Side-chain swaps in a minibinder against hemerythrin

The target was annelid hemerythrin: MGFPIPDPYVWDPSFRTFYSIIDDEHKTLFNGIFHLAIDDNADNLGELRRCTGKHFLNEQVLMQASQYQFYDEHKKEHETFIHALDNWKGDVKWAKSWLVNHIKTIDFKYKGKI

The starting minibinder was: SSELEELAREAAEFYRDDPEFRRRVALFVDNAARHGGNPSFASIVRFLRDSVAYVREERRRAAQ

Modelled complex:
């Protein structure tokens, strides 16, 4: 993993995409993973899954509307995380790492383009 | 064609009834305008199909 994992696991300005809806939704994903890390239960997992589904759809809408060149690749990354939540095995460390790296490598590619 | 007609009917229903769906339509339209407007028919259909599918799934999960 190339990027430091925040501890405590909280969004900070190094994750800013400068799209306000996306940045706000990213904050909810950090919060959802934070709570799942404290208490890995069905309610916390369900809330994270709901926030993630909403966020990925909204992000993909921006990519669809702008006809973003790497949309298909980006959507596949989203499907990986959704699949992991739908088949949750308790790997919170992986979830923390996935979100950090997704934002700073995959999401950052769309800055200025969506 | 009958698939597109059903999609259009579902989208119109959700547009009337679901504030989140309305916001998502605005997000698409506003962003398309920022990039010169005129998204392709395929892009519009994909947007509607994915957005309708999302609302159907959310309702299914809420009913459990």
């Amino acid at each position: 993993m190339g990027f430091p994992i925040p501890d405590p696991y909280v969004w900070d300005p190094s994750f800013r995409t400068f799209y306000s809806i996306i940045d706000d939704e990213h904050k909810t994903l950090f919060n959802g993973i934070f709570h799942l890390a404290i208490d890995d239960n069905a309610d916390n997992l369900g809330e994270l899954r709901r926030c993630t589904g909403k966020h990925f759809l909204n992000e993909q809408v921006l990519m669809q509307a702008s006809q973003y060149q790497f949309y298909d690749e980006h959507k596949k990354e989203h499907e990986t995380f959704i699949h992991a939540l739908d088949n949750w095995k308790g790997d919170v460390k992986w979830a923390k790492s996935w979100l950090v790296n997704h934002i700073k490598t995959i999401d950052f590619k769309y800055k200025g383009k969506i | 064609s009958s698939e597109l007609e059903e999609l259009a009917r579902e989208a119109a229903e959700f547009y009337r009834d679901d504030p989140e769906f309305r916001r998502r339509v605005a997000l698409f339209v506003d962003n398309a305008a920022r990039h010169g407007g005129n998204p392709s028919f395929a892009s519009i259909v994909r947007f509607l199909r994915d957005s309708v599918a999302y609302v159907r799934e959310e309702r299914r999960r809420a009913a459990q």

Every structure and change in binding described here was predicted by computation, and none was measured.

The first variant was P39V, at a binder loop proline that had no lasting contact with the target. The swap was predicted to leave the binder better able to bind. Val39 brushed the target's Ala65 and Gln67, so a little nonpolar contact or a less constrained loop may have helped. It was carried forward.

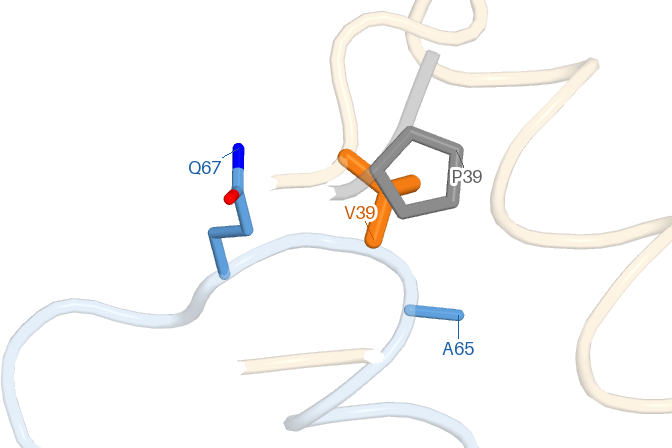
P39V beside target Ala65 and Gln67, with the old side chain gray, the new one orange and target residues blue. Dashes in these pictures mark polar contacts in a single prediction; the description keeps to bonds found in a majority of the models.

Next came R24W, V39Y and S40Y. Arg24, in the binder's second helix, lay against target Leu57 and Val61 and hydrogen-bonded to Asn58. In the loop, Val39 made its light contacts and Ser40 had a backbone hydrogen bond to target Gln67. The modelled interaction suffered badly. Trp24 kept the arginine's partners, Tyr39 found no steady partner, and Tyr40 rested on Gln67 without the bond. Binder Leu27 also lost target Ile21, and binder Arg23 came near the like-charged target Lys54. Three large rings may have disturbed the fit.

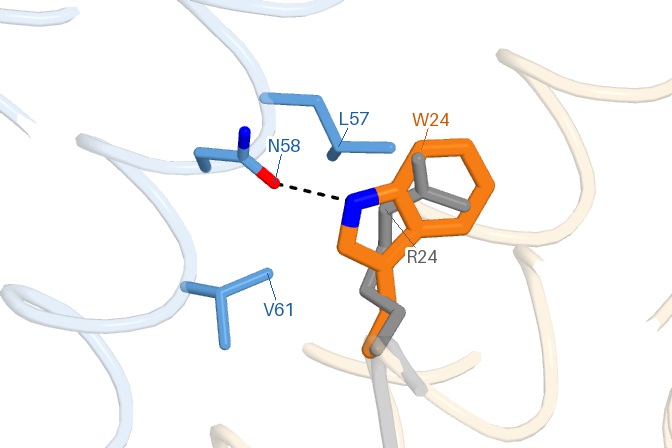
R24W with target Leu57, Asn58 and Val61.

F28L, H35L and V39M changed the loop valine and two second-helix residues. Phe28 sat on target Val61, Gln64 and Ala65, and His35 on target Ser66 and Ile114. Compared with the best design so far, the swaps produced much looser predicted binding. Both leucines kept the old partners and Met39 leaned on Ala65, so the contacts alone did not explain the drop.

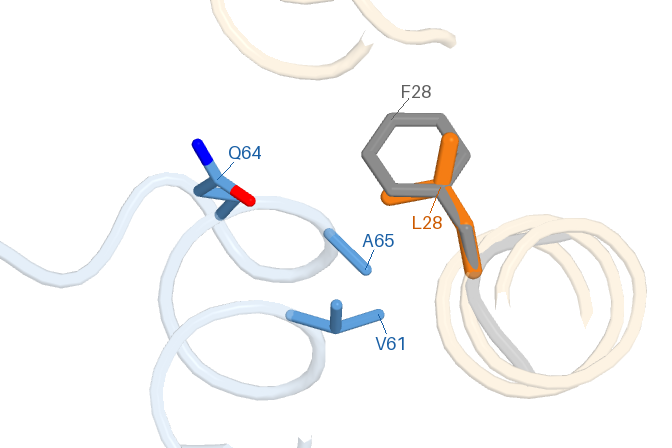
F28L with target Val61, Gln64 and Ala65.

R24A, V39T and R46Y revisited Arg24 and Val39 and took in the third helix, where Arg46 lay against target Tyr71 and formed a salt bridge with Asp72. This variant was expected to be less able to bind. Ala24 only grazed target Leu57 and Val61 and lost the bond to Asn58, Thr39 touched what valine had, and Tyr46 traded its contacts for a backbone bond to target Gln64. Thinner packing at position 24 was one plausible cost.

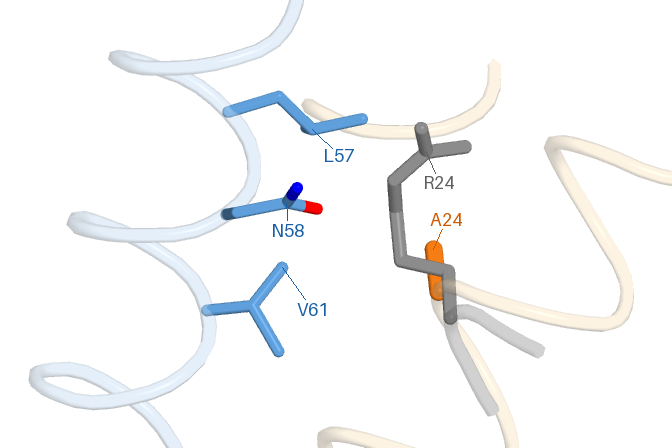
R24A with target Leu57, Asn58 and Val61.

Another variant combined H35L, S40H and E58D. His35 met target Ser66 and Ile114, Ser40 bonded to target Gln67, and third-helix Glu58 just reached target Arg50. The computed interaction suffered. Leu35 kept both neighbours, His40 kept the bond and added packing on Gln67, and Asp58 fell out of contact. The shorter acid or the missing ring at position 35 might have been responsible.

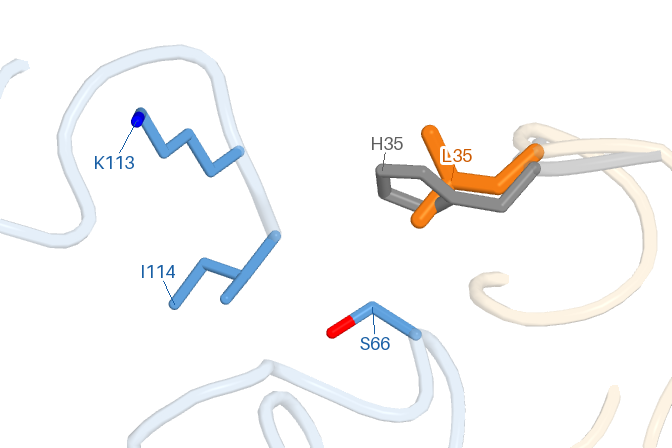
H35L with target Ser66, Lys113 and Ile114.

R46S alone removed the arginine that engaged target Tyr71 and Asp72. Against the best design so far, still the P39V variant, it produced about equivalent predicted binding and was not adopted. Ser46 hydrogen-bonded to target Gln64 instead. Either that compensated or the salt bridge was worth little, as is common for charge pairs exposed to water.

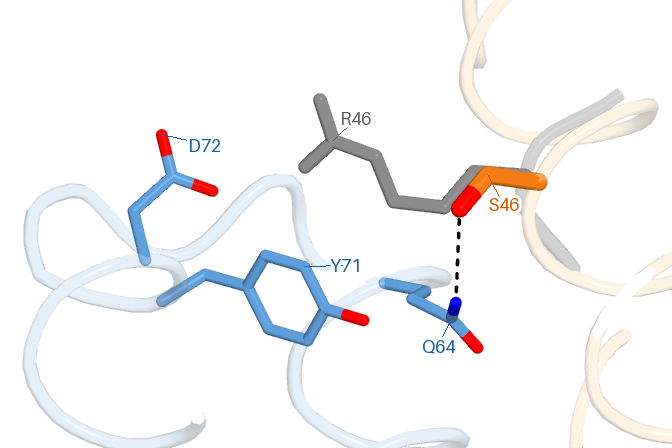
R46S with target Gln64, Tyr71 and Asp72.

The same swap then came with S40A and S43N. Ser40 had its backbone bond to target Gln67, while Ser43, in the third helix, skimmed target Gln64 and Gln67. The trio was predicted to make the binder better able to bind, and all three were kept. Ala40 preserved the backbone bond, which needs no hydroxyl, Asn43 bonded to the backbone of Gln64, and Ser46 also bonded to that residue. Since R46S alone had been neutral, the gain probably needed at least one of the other swaps, perhaps through asparagine's longer reach.

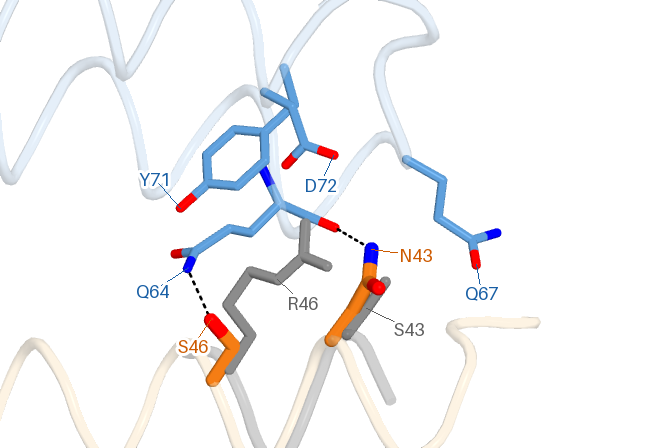
R46S and S43N with target Gln64, Gln67, Tyr71 and Asp72.

F28I replaced the ring lying across target Val61, Gln64 and Ala65. The predicted interaction suffered severely, and the binder could no longer be placed reliably on the target. Isoleucine is also hydrophobic, so this single swap suggested that the site needs phenylalanine's size or flat face, in keeping with the earlier variant containing F28L.

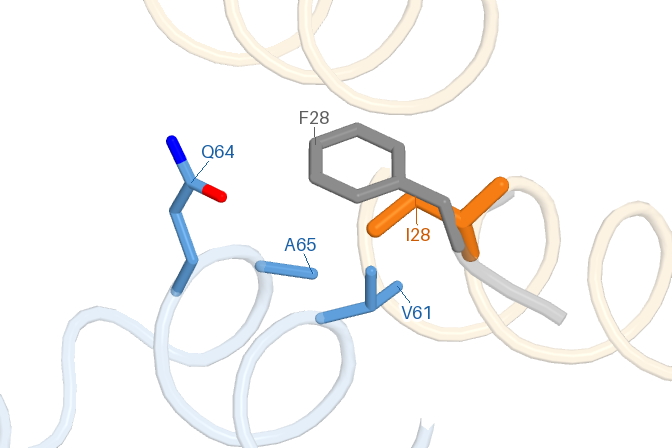
F28I with target Val61, Gln64 and Ala65.

L27M, A32T and V39H followed. In the second helix, Leu27 nestled among target Ile21, Asn58, Val61 and Leu62, and Ala32 brushed target Ala65. Val39 by now rested on target Gln67. Relative to the best design so far, modelled binding was far looser. Met27 lost Val61, Thr32 still only brushed Ala65, and His39 scarcely met Gln67. Hydrogen bonds from binder Asn31 to the target's Leu62 backbone and from binder Ala40 to Gln67 also vanished, suggesting that the disturbance spread beyond the swapped sites.

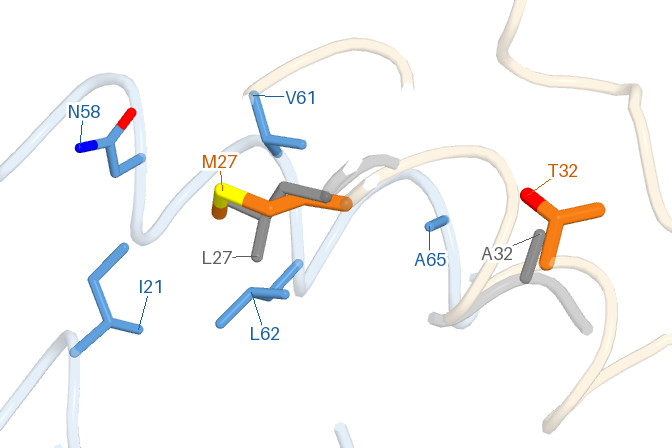
L27M and A32T with target Ile21, Asn58, Val61, Leu62 and Ala65.

V39A, A40S and S46K altered two loop residues touching target Gln67 and the serine bonded to target Gln64. The resulting binder was expected to be less able to bind. Ala39 made only faint contacts, Ser40 kept the backbone bond, and Lys46 lay along target Gln64 and Tyr71 without a hydrogen bond. Reduced loop packing and the lost bond could both have contributed.

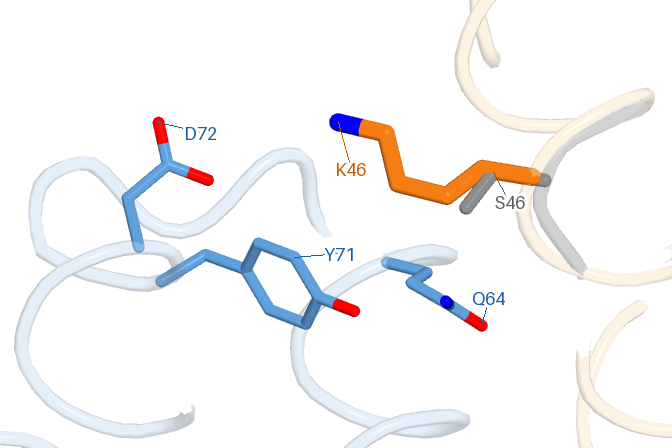
S46K with target Gln64, Tyr71 and Asp72.

Then came N31A, A40T and S46D. Second-helix Asn31 bonded to the target's Leu62 backbone and sat against Leu62 and Ala65, while Ala40 and Ser46 bonded to target Gln67 and Gln64, respectively. The computed interaction was essentially unaffected, and the swaps were not kept. All three new residues made only glancing contact. Binder Asn43 switched its bond from Gln64 to Gln67 and binder Val39 settled on Ala65, which may have offset the losses.

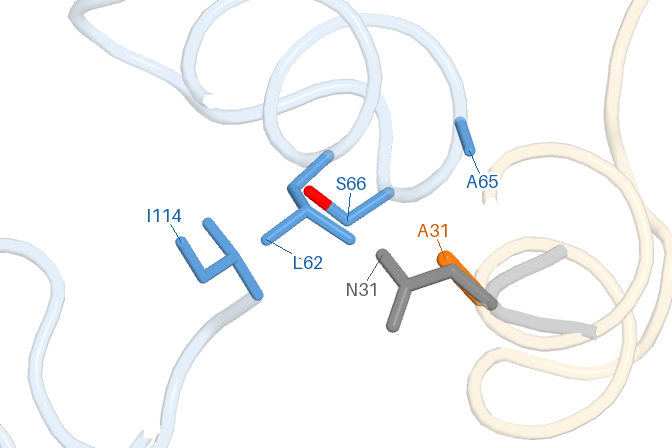
N31A with target Leu62, Ala65, Ser66 and Ile114.

R24I, N31S and R49Q replaced the arginine on target Leu57, Asn58 and Val61, the asparagine on target Leu62 and Ala65, and a third-helix arginine with no steady contact. Compared with the best design so far, they produced tighter predicted binding and were carried forward. Ile24 lay against Leu57, Ser31 touched its neighbours lightly, and Gln49 stayed out of contact. Binder Arg23 took over the bond to Asn58, despite approaching target Lys54. Binder Asn43 moved its bond from the backbone of target Gln64 to the side chain, and binder Asp50 lost its bond to that residue. A compact hydrophobe at position 24 with a polar neighbour may have suited this patch, though no swap was tested alone.

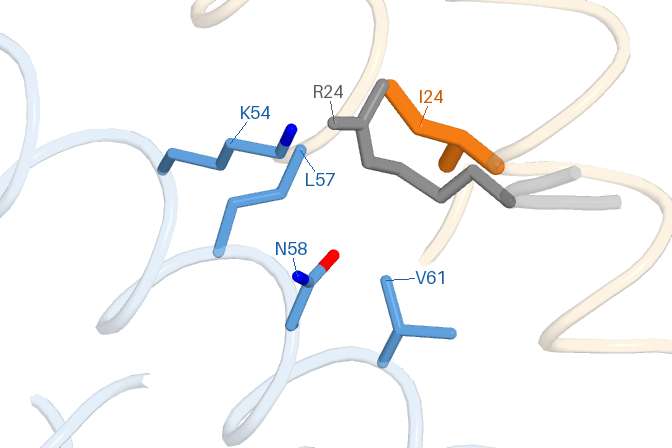
R24I with target Lys54, Leu57, Asn58 and Val61.

L27M, F28V and A40I changed the two hydrophobic residues around target Val61 and the alanine bonded to target Gln67. The modelled interaction suffered greatly, leaving no trustworthy bound arrangement to inspect. Losing the Phe28 ring was a likely cause given F28I, although the other swaps may have added to it.

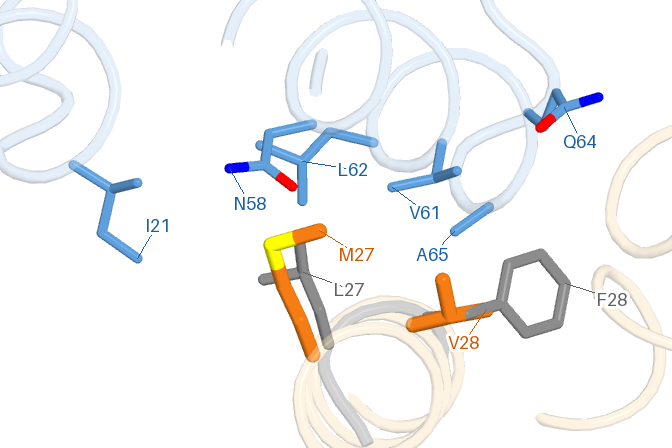
L27M and F28V with target Ile21, Asn58, Val61, Leu62, Gln64 and Ala65.

N38Y replaced a loop asparagine that had a backbone hydrogen bond to target Gln67. It was predicted to leave the binder less able to bind. Tyr38 leaned on Gln67 without that bond, contacts around target Gln64 rearranged, and binder Arg61 lost its bond to the target's Gly46 backbone. The ring may have shifted the loop, with the added packing too weak to compensate.

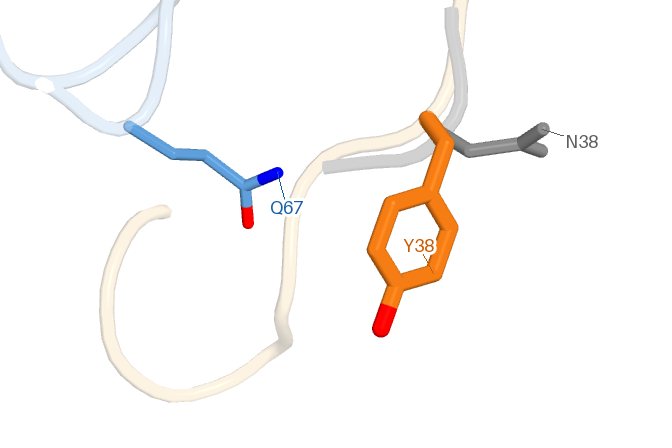
N38Y with target Gln67.

E20D, N38R and D50Y changed that asparagine and two acids. Second-helix Glu20 grazed target Lys54, while third-helix Asp50 hydrogen-bonded to target Gln60 and Tyr71 and formed a salt bridge with Lys75. The predicted interaction suffered. Asp20 lost contact, Arg38 kept the backbone bond, and Tyr50 lay against target Leu57 and Lys75 without the polar links. Binder Arg23 and Asn43 lost hydrogen bonds too. Dismantling the Asp50 network was a reasonable suspect, though it was not isolated.

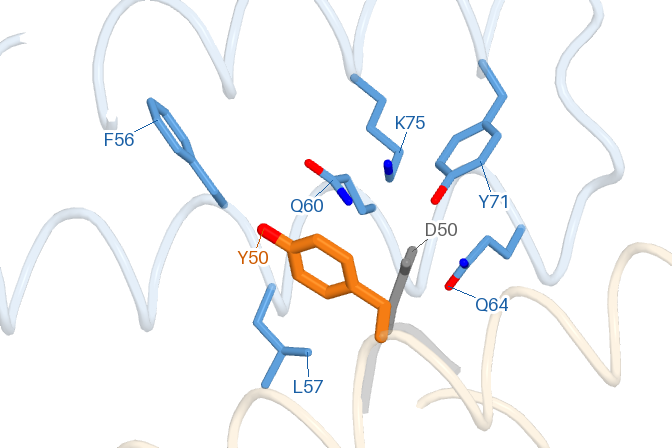
D50Y with target Leu57, Gln60, Tyr71 and Lys75.

F28L, S31N and Y54W involved the ring on target Val61, Gln64 and Ala65, the serine skimming target Leu62 and Ala65, and a third-helix tyrosine covering target Gly53, Lys54 and Leu57. Against the best design so far, they produced far looser computed binding. No dependable placement emerged. Removing Phe28 again offered an explanation, so little could be concluded about the tryptophan.

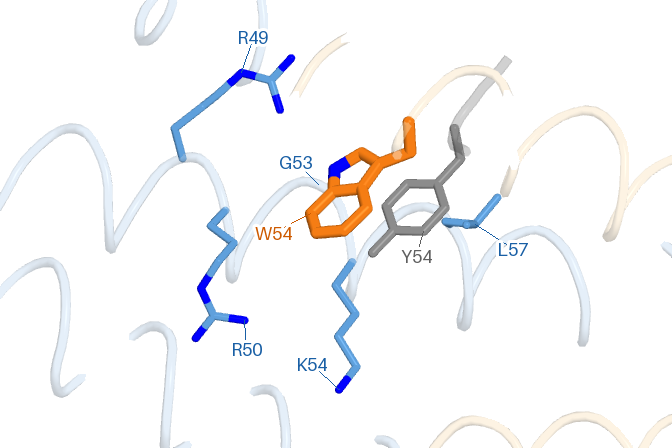
Y54W with target Arg49, Arg50, Gly53, Lys54 and Leu57.

The best design overall carried R24I, N31S, P39V, S40A, S43N, R46S and R49Q, and was predicted to bind far better than the start, with a confidently modelled interface. Its sequence was: SSELEELAREAAEFYRDDPEFRRIVALFVDSAARHGGNVAFANIVSFLQDSVAYVREERRRAAQ

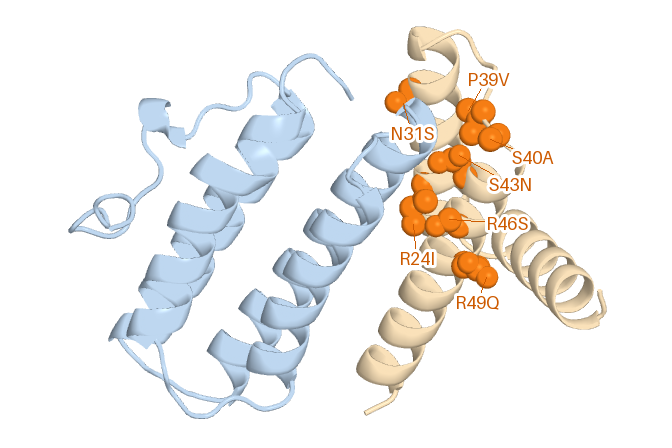
The final complex, with the target pale blue, the binder pale orange and side chains that differ from the start as orange spheres.

For this target, the predictions favored a hydrophobic centre, with binder Leu27, Phe28 and Phe47 around target Val61, and binder Ile24 and Tyr54 on target Leu57. The evidence was strongest for Phe28, since every variant with an aliphatic residue there fared far worse. Keeping Leu27, His35 and Tyr54 also looked prudent, although they were only changed alongside other residues, and Phe47 was never varied.

Around that centre, the predictions favored short polar side chains: binder Asn43 and Ser46 bonding to target Gln64, and binder Asp50 engaging target Gln60, Tyr71 and Lys75. In the binder loop beside target Gln67, they preferred compact residues, with valine at 39 and backbone bonds from Asn38 and Ala40. The binder's original Arg46 salt bridge and Asn31 hydrogen bond appeared dispensable. What the models argued against was placing aromatic rings in that loop and, above all, giving up the ring at position 28.